# A nanobody against the helical face of Pcc1

A tryptophan on a helix of the Galdieria transcription factor Pcc1 was the landmark of this site, forming an aromatic patch with the phenylalanine beside it. All structures and binding effects described here were computed, not measured.

Target sequence: MESESSTWPCYEEHWVPFASPDLALVALKSIQADPELRPNQVKRILSVQDNSLHVQLYAKDERALRMALQSLQQMIYVVQTAITWFSTDYWKTAA

Starting nanobody: EVQLVESGGGLVQAGGSLRLSCVASGITSRPIAMAWYRQPPGNERDWVATILNAVGLYADSVKGRFTVSRDNAKNTLYLQMNSLEPEDTATYYCWDQDNQIWGQGTLVTVSS

The two are predicted to dock like this:
């Protein structure tokens, strides 16, 4: 039996699109600046493929997975919102 | 309550340098996103630079001349402005995205 489930039985992956690979890389670097707080319960792997941020989460149980997803979703929302605010055409409508 | 106070503005000759500071008070957690904007006299407010955690992003007009940074121990955001040009003349504003708060601005005047 090849079970690794007792170590990392819970897994999710997500793909978060951005307008360019450069912006996906900005998101990656921004999120990586916050270290994983519970490395014994959650393993977080982030990478960029094309225009997307690829997120892989491994967790010891479903509660740990859900909590890690919530924290990550909040961080992604802040990054996406910041990118929208400095996009050129959006800022120029305020005059 | 969160407050932002900008300083470091003033009169400088073209080619000169200035460093702007934005001191945050009343914060409960480190903001993820902060930015500098500027409003030239009689014109629209323009984006200058954003810091996302430690990653700096810049408008094309200031790339290579301006650097955004911050000191988390002092709750201070900086804008280092080099090779200043008369068109950089503006009131510079600090913005905290997490708290949705603007500072009062600091005037930079670049003379020829």
């Amino acid at each position: 039996m090849e079970s690794e489930s007792s170590t990392w039985p819970c897994y999710e992956e997500h793909w978060v699109p951005f307008a360019s690979p450069d912006l996906a890389l900005v998101a990656l670097k921004s999120i990586q600046a916050d270290p994983e707080l519970r490395p014994n319960q959650v393993k977080r792997i982030l990478s960029v493929q094309d225009n997307s941020l690829h997120v892989q989460l491994y967790a010891k149980d479903e509660r740990a997975l859900r909590m890690a997803l919530q924290s990550l979703q909040q961080m992604i929302y802040v990054v996406q919102t910041a990118i929208t605010w400095f996009s050129t055409d959006y800022w120029k409508t305020a005059a | 309550e969160v407050q932002l106070v900008e300083s470091g503005g003033g009169l400088v000759q073209a080619g000169g340098s200035l460093r702007l500071s934005c001191v945050a008070s009343g914060i409960t957690s480190r903001p993820i996103a902060m930015a500098w904007y500027r409003q030239p006299p009689g014109n629209e407010r323009d984006w200058v630079a954003t810091i996302l955690n430690a990653v700096g992003l810049y408008a094309d007009s200031v790339k290579g001349r301006f650097t955004v940074s911050r000191d988390n121990a002092k709750n201070t955001l900086y804008l280092q402005m080099n090779s200043l040009e008369p068109e950089d003349t503006a009131t510079y504003y600090c913005w905290d995205q997490d708290n949705q708060i603007w500072g009062q601005g600091t005037l930079v005047t670049v003379s020829s």

Numbering is sequential along each chain, not by an antibody scheme. Initially, the binder's W95 lay against that tryptophan, W85, while its W47 and T50 met the target's F86. Each variant was built on the best design so far, the template, and compared with it.

## CDR2 and the aromatic patch

With L52W and W95L, the binder was predicted to grip the target worse. L52 had rested on the target's V79 and A82, and W95 on W85. The variant could not be placed reliably, so crowding at 52 and lost aromatic contact at 95 remained only possibilities.

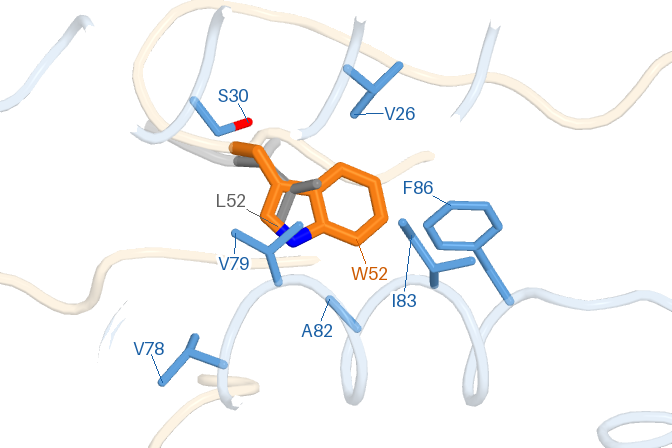
L52W overlaid on the template pose, with the old side chain gray, the new one orange and target residues, including V79 and A82, blue. Each close-up shows one of several predicted models, with close polar atoms joined by dashes; only those that persist from model to model count as bonds in the text.

Modelling N53L with L57S suggested impaired binding. N53 had hydrogen-bonded to the backbone of the target's S30, and L57 had touched its V26. No dependable pose emerged, but a leucine side chain cannot make that bond, and serine offers little nonpolar surface.

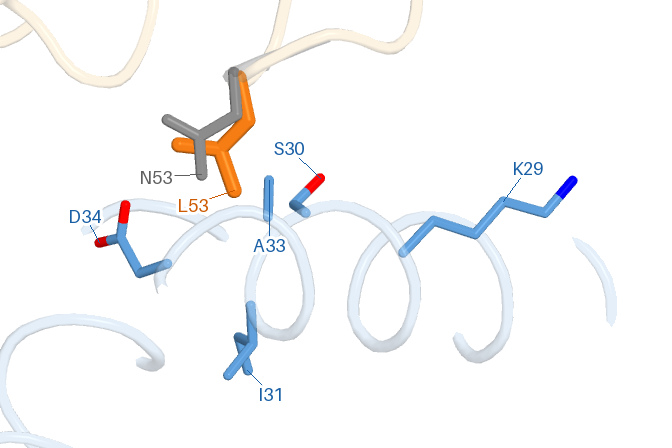
N53L overlaid on the template pose, near target S30, A33 and D34.

For S29K with Q97F, predicted affinity was about level with the template, which was kept. S29 had no steady partner, and lysine only grazed the target's Q74. Q97 had bonded to the backbone of target V78 and touched T81 and A82, whereas phenylalanine lay against A82 and W85, perhaps an even trade.

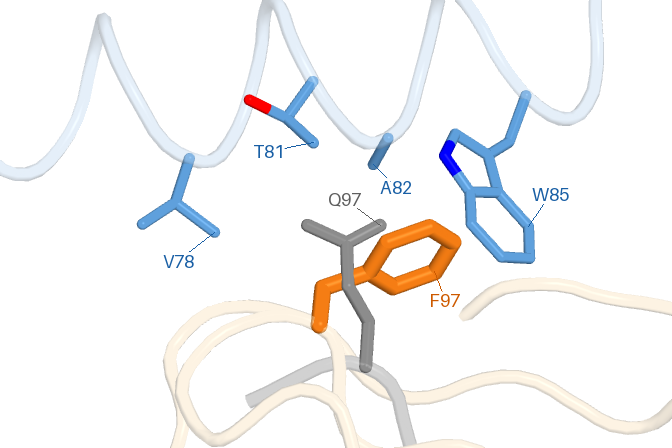
Q97F beside target V78, T81, A82 and W85.

R30S and L57F rendered the binder less potent in the prediction. Serine could not preserve R30's salt bridge to the target's D34, and phenylalanine added bulk where L57 had met target V26. With the pose uncertain, either could have been responsible.

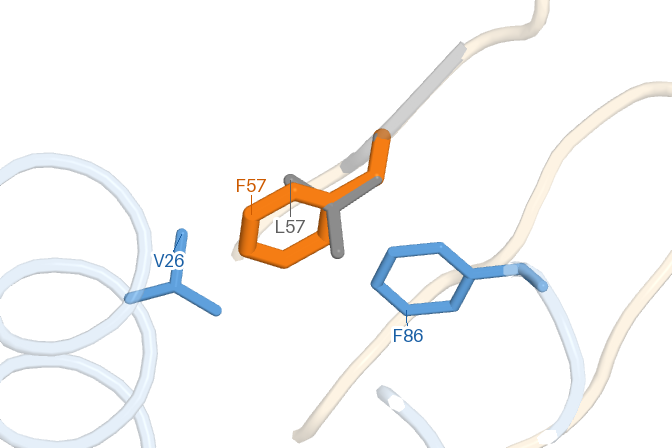
L57F overlaid on the template pose, near target V26 and F86.

## The middle of the helical face

On the prediction for L52Y with Q97Y, binding would be weaker. Both original side chains had touched the target's A82, so two large rings may have competed for space, although there was no trustworthy pose to show it.

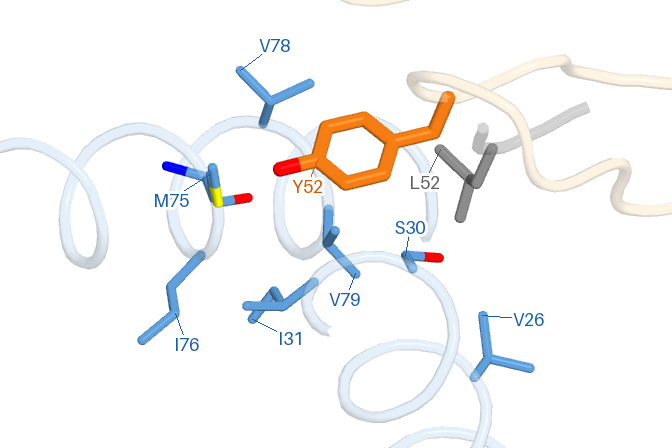
L52Y with target S30, I31, M75 and V79.

With L52Y and D98Y, the computed grip was also worse, and the placement unresolved. D98 had only brushed the target's V78. Suspicion therefore fell on the repeated loss of leucine against target V79 and A82, though L52Y was never tested alone.

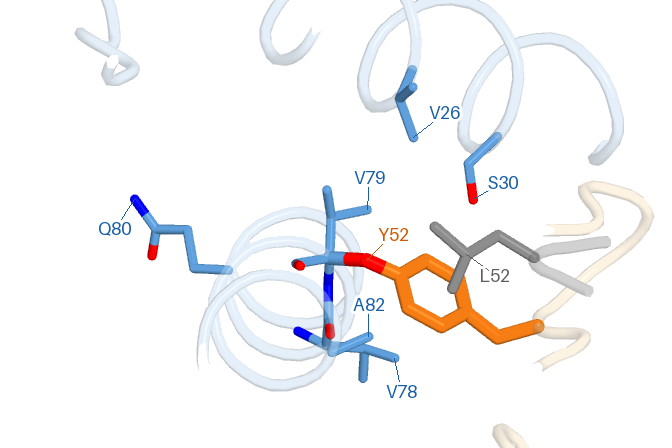
L52Y with target V26, V78, V79 and A82.

L52N with N53H appeared to impair binding when modelled, again without a settled pose. Asparagine put a polar amide where leucine had met the target's V79 and A82, and histidine may not have reproduced N53's bond to the target backbone at S30.

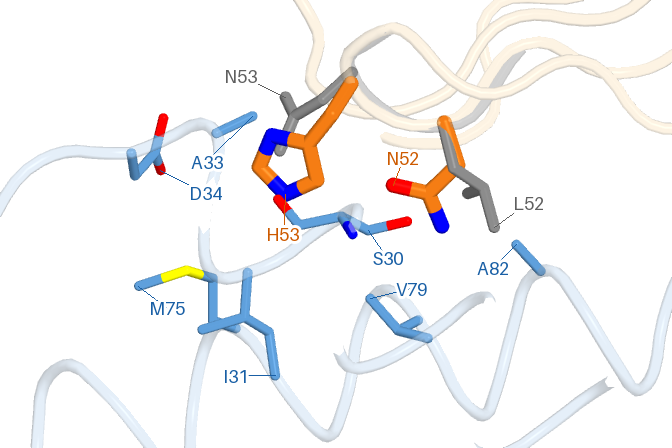
L52N and N53H overlaid on the template pose, near target S30, D34, V79 and A82.

## The flanks around target V26 and T81

For V55Y with Q97N, predicted affinity rose far above the template's, and both changes were carried forward. Tyrosine kept valine's contacts with the target's K29 and S30 and reached V26 too. The shorter amide at 97 retained the backbone bond to target V78 and the contact with A82, and now hydrogen-bonded to T81. Elsewhere, the binder's L52, N53 and D98 gained packing against target S30, D34 and V78, respectively. This suggested a closer overall fit, attributable to neither change alone.

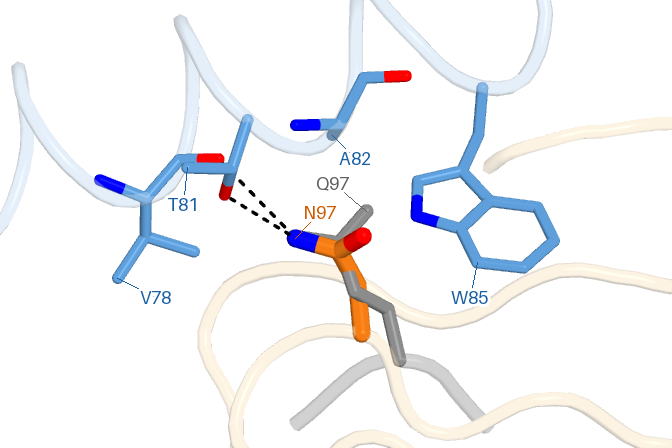
Q97N beside target V78, T81, A82 and W85.

L57Q and N97F made the binder far more potent again in the prediction, and this variant became the template. Glutamine touched the target's V26 and F86, as leucine had by then. Phenylalanine gave up asparagine's hydrogen bonds but lay across target T81, A82 and W85, while the binder's framework residues Y37 and R45 picked up target W85 and W91, respectively. F97 had brought no evident gain alongside S29K, where it missed T81, so its value may have depended on its surroundings, or Q57 may have contributed.

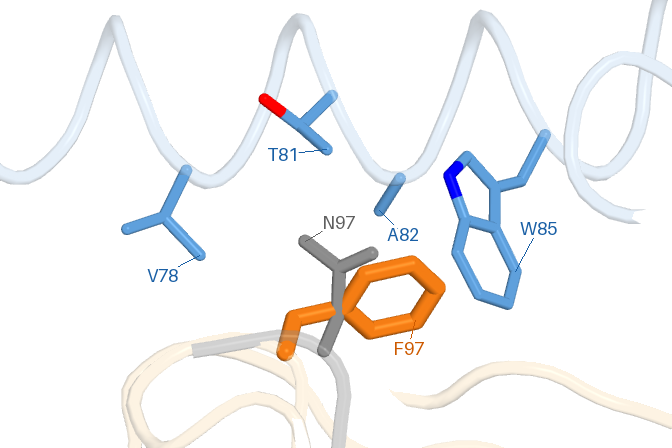
N97F beside target V78, T81, A82 and W85.

## Around target S30 and D34

R30K with L52F would, as computed, make binding much weaker. The salt bridge to the target's D34 dwindled to a glancing contact. Where leucine had rested on target S30, phenylalanine also reached V26, V79, A82 and F86, yet the binder's F97 lost T81. The larger ring may have wedged the surfaces out of register.

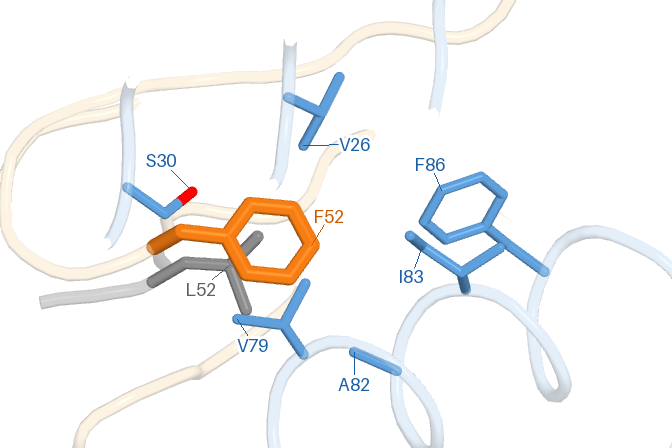
L52F among target V26, S30, V79, A82 and F86.

With N53Q and A54I, the binder was expected to hold on far less well. N53 had bonded to the backbone of target S30 and nestled against A33 and D34, while A54 had just reached A33. Larger side chains may not have fitted so near the helix, but no reliable pose supported this.

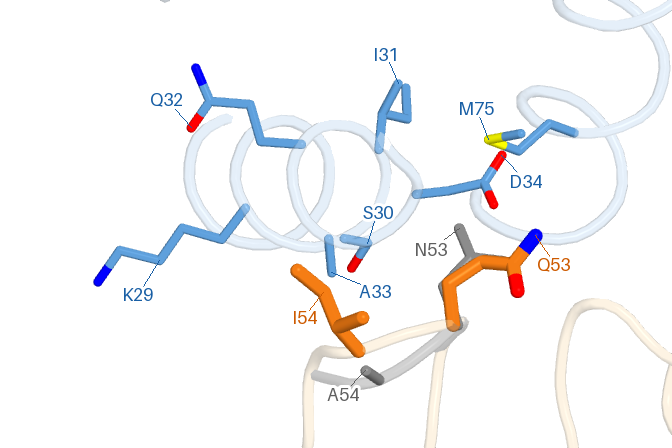
N53Q and A54I overlaid on the template pose, near target S30, A33 and D34.

Modelled together, L52K and Y55I appeared to impair binding severely. L52 had touched the target's S30, and Y55 had spanned its V26, K29 and S30. The new arrangement was uncertain, though burying a charge and shortening the reach at 55 were both plausible costs.

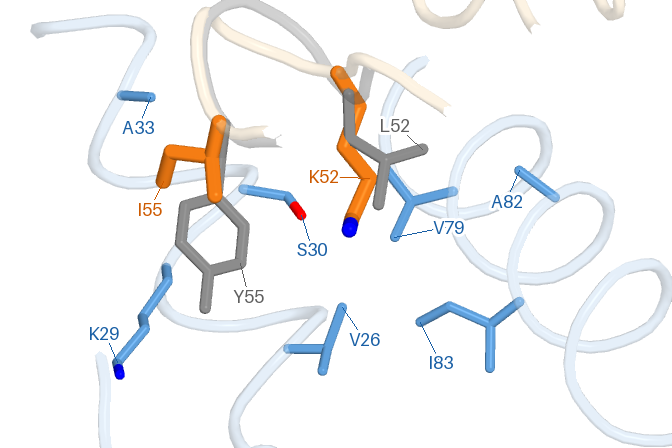
L52K and Y55I overlaid on the template pose, near target V26, K29, S30 and V79.

## CDR3 and its partner loops

For I32Y with F97Y, computed affinity fell far below the template's. Y32 kept isoleucine's contacts with the target's M75 and V78, added V79, and bonded to the backbone of S30 and I31. Y97 stayed on target A82 and W85 but lost T81. That loss may have mattered, but the contacts alone did not explain so large a decline.

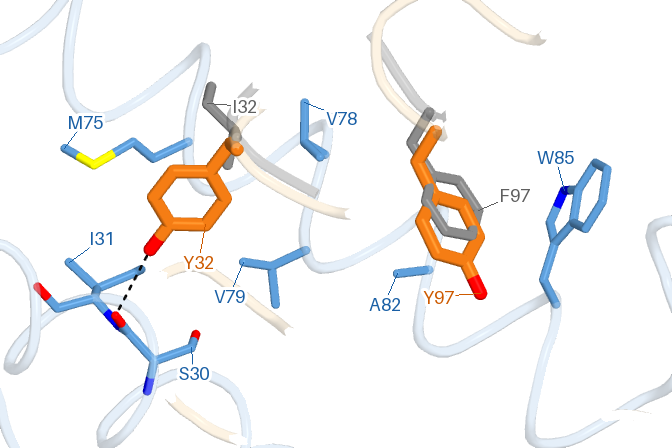
I32Y and F97Y with target S30, I31, M75, A82 and W85.

Y55W and F97I left the binder far less potent by prediction, with no convincing placement. Tryptophan may have been too bulky for tyrosine's seat on the target's V26, K29 and S30, and branched isoleucine lacks the flat face that had covered its T81, A82 and W85.

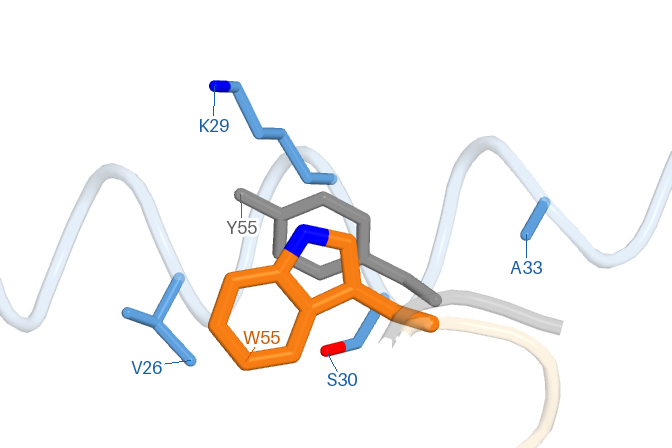
Y55W beside target V26, K29, S30 and A33.

On the prediction for I32S with F97D, binding would be much weaker. I32 had covered the target's M75 and V78, and F97 the stretch from T81 to W85. Small polar replacements, one of them charged, probably suited this largely nonpolar surface poorly, although their contacts could not be established.

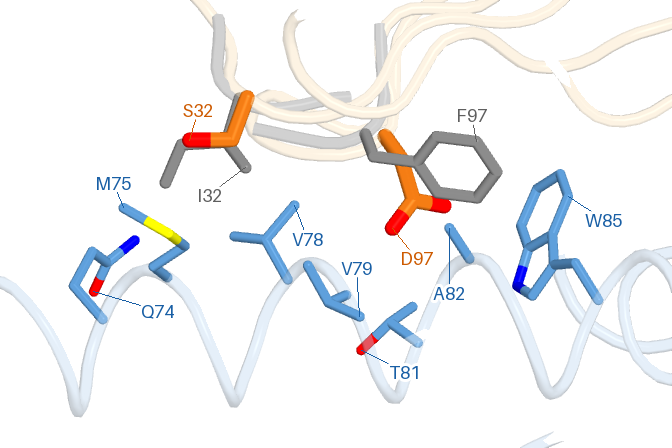
F97D and I32S overlaid on the template pose, near target M75, V78, T81 and W85.

With Q57F and F97Q, the modelled grip was far worse and the pose doubtful. The swap removed a ring from beside the target's W85 and put one where glutamine had met its V26 and F86. Q97 had been workable in the starting design, whereas both variants carrying F57 declined, but neither change was isolated.

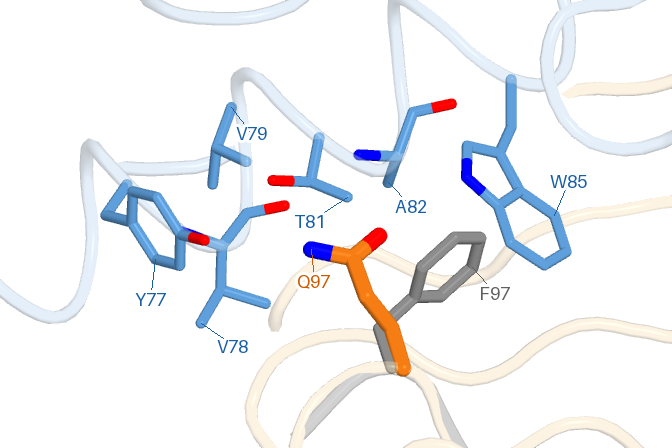
F97Q overlaid on the template pose, near target V78, T81, A82 and W85.

## The whole interface

The best design came from the L57Q and N97F variant. It differed from the start by V55Y, L57Q and Q97F, and was predicted to bind far better, with a confidently modelled interface.

Final sequence: EVQLVESGGGLVQAGGSLRLSCVASGITSRPIAMAWYRQPPGNERDWVATILNAYGQYADSVKGRFTVSRDNAKNTLYLQMNSLEPEDTATYYCWDFDNQIWGQGTLVTVSS

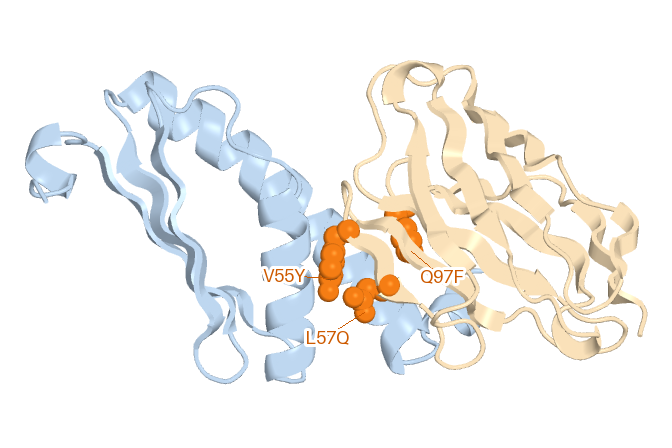
The final complex, with the target pale blue, the binder pale orange and side chains that differ from the start as orange spheres.

The predictions favored a binder that covered the target's aromatic patch broadly: Y37, W95, F97 and W102 against target W85, and W47 and T50 against F86. Alongside, the binder's Y37 and R45 met target W91, and its E44 formed a salt bridge with K92. The preferred combination had phenylalanine at 97 reaching target T81, tyrosine at 55 spanning V26, K29 and S30, and glutamine at 57 touching V26 and F86.

Elsewhere, they favored keeping the binder's medium-sized aliphatic residues at 32 and 52, a short amide at 53 for the backbone of target S30, and arginine at 30 for target D34. They argued against rings or polar groups at 32 and 52, larger residues at 53, phenylalanine at 57, and replacing F97 once Y55 and Q57 were present. Because all changes came in pairs, these individual preferences remained inferences. Extra contacts alone were a poor guide, since variants with larger rings at 32 or 52 touched more of the target there and were still predicted to bind far worse.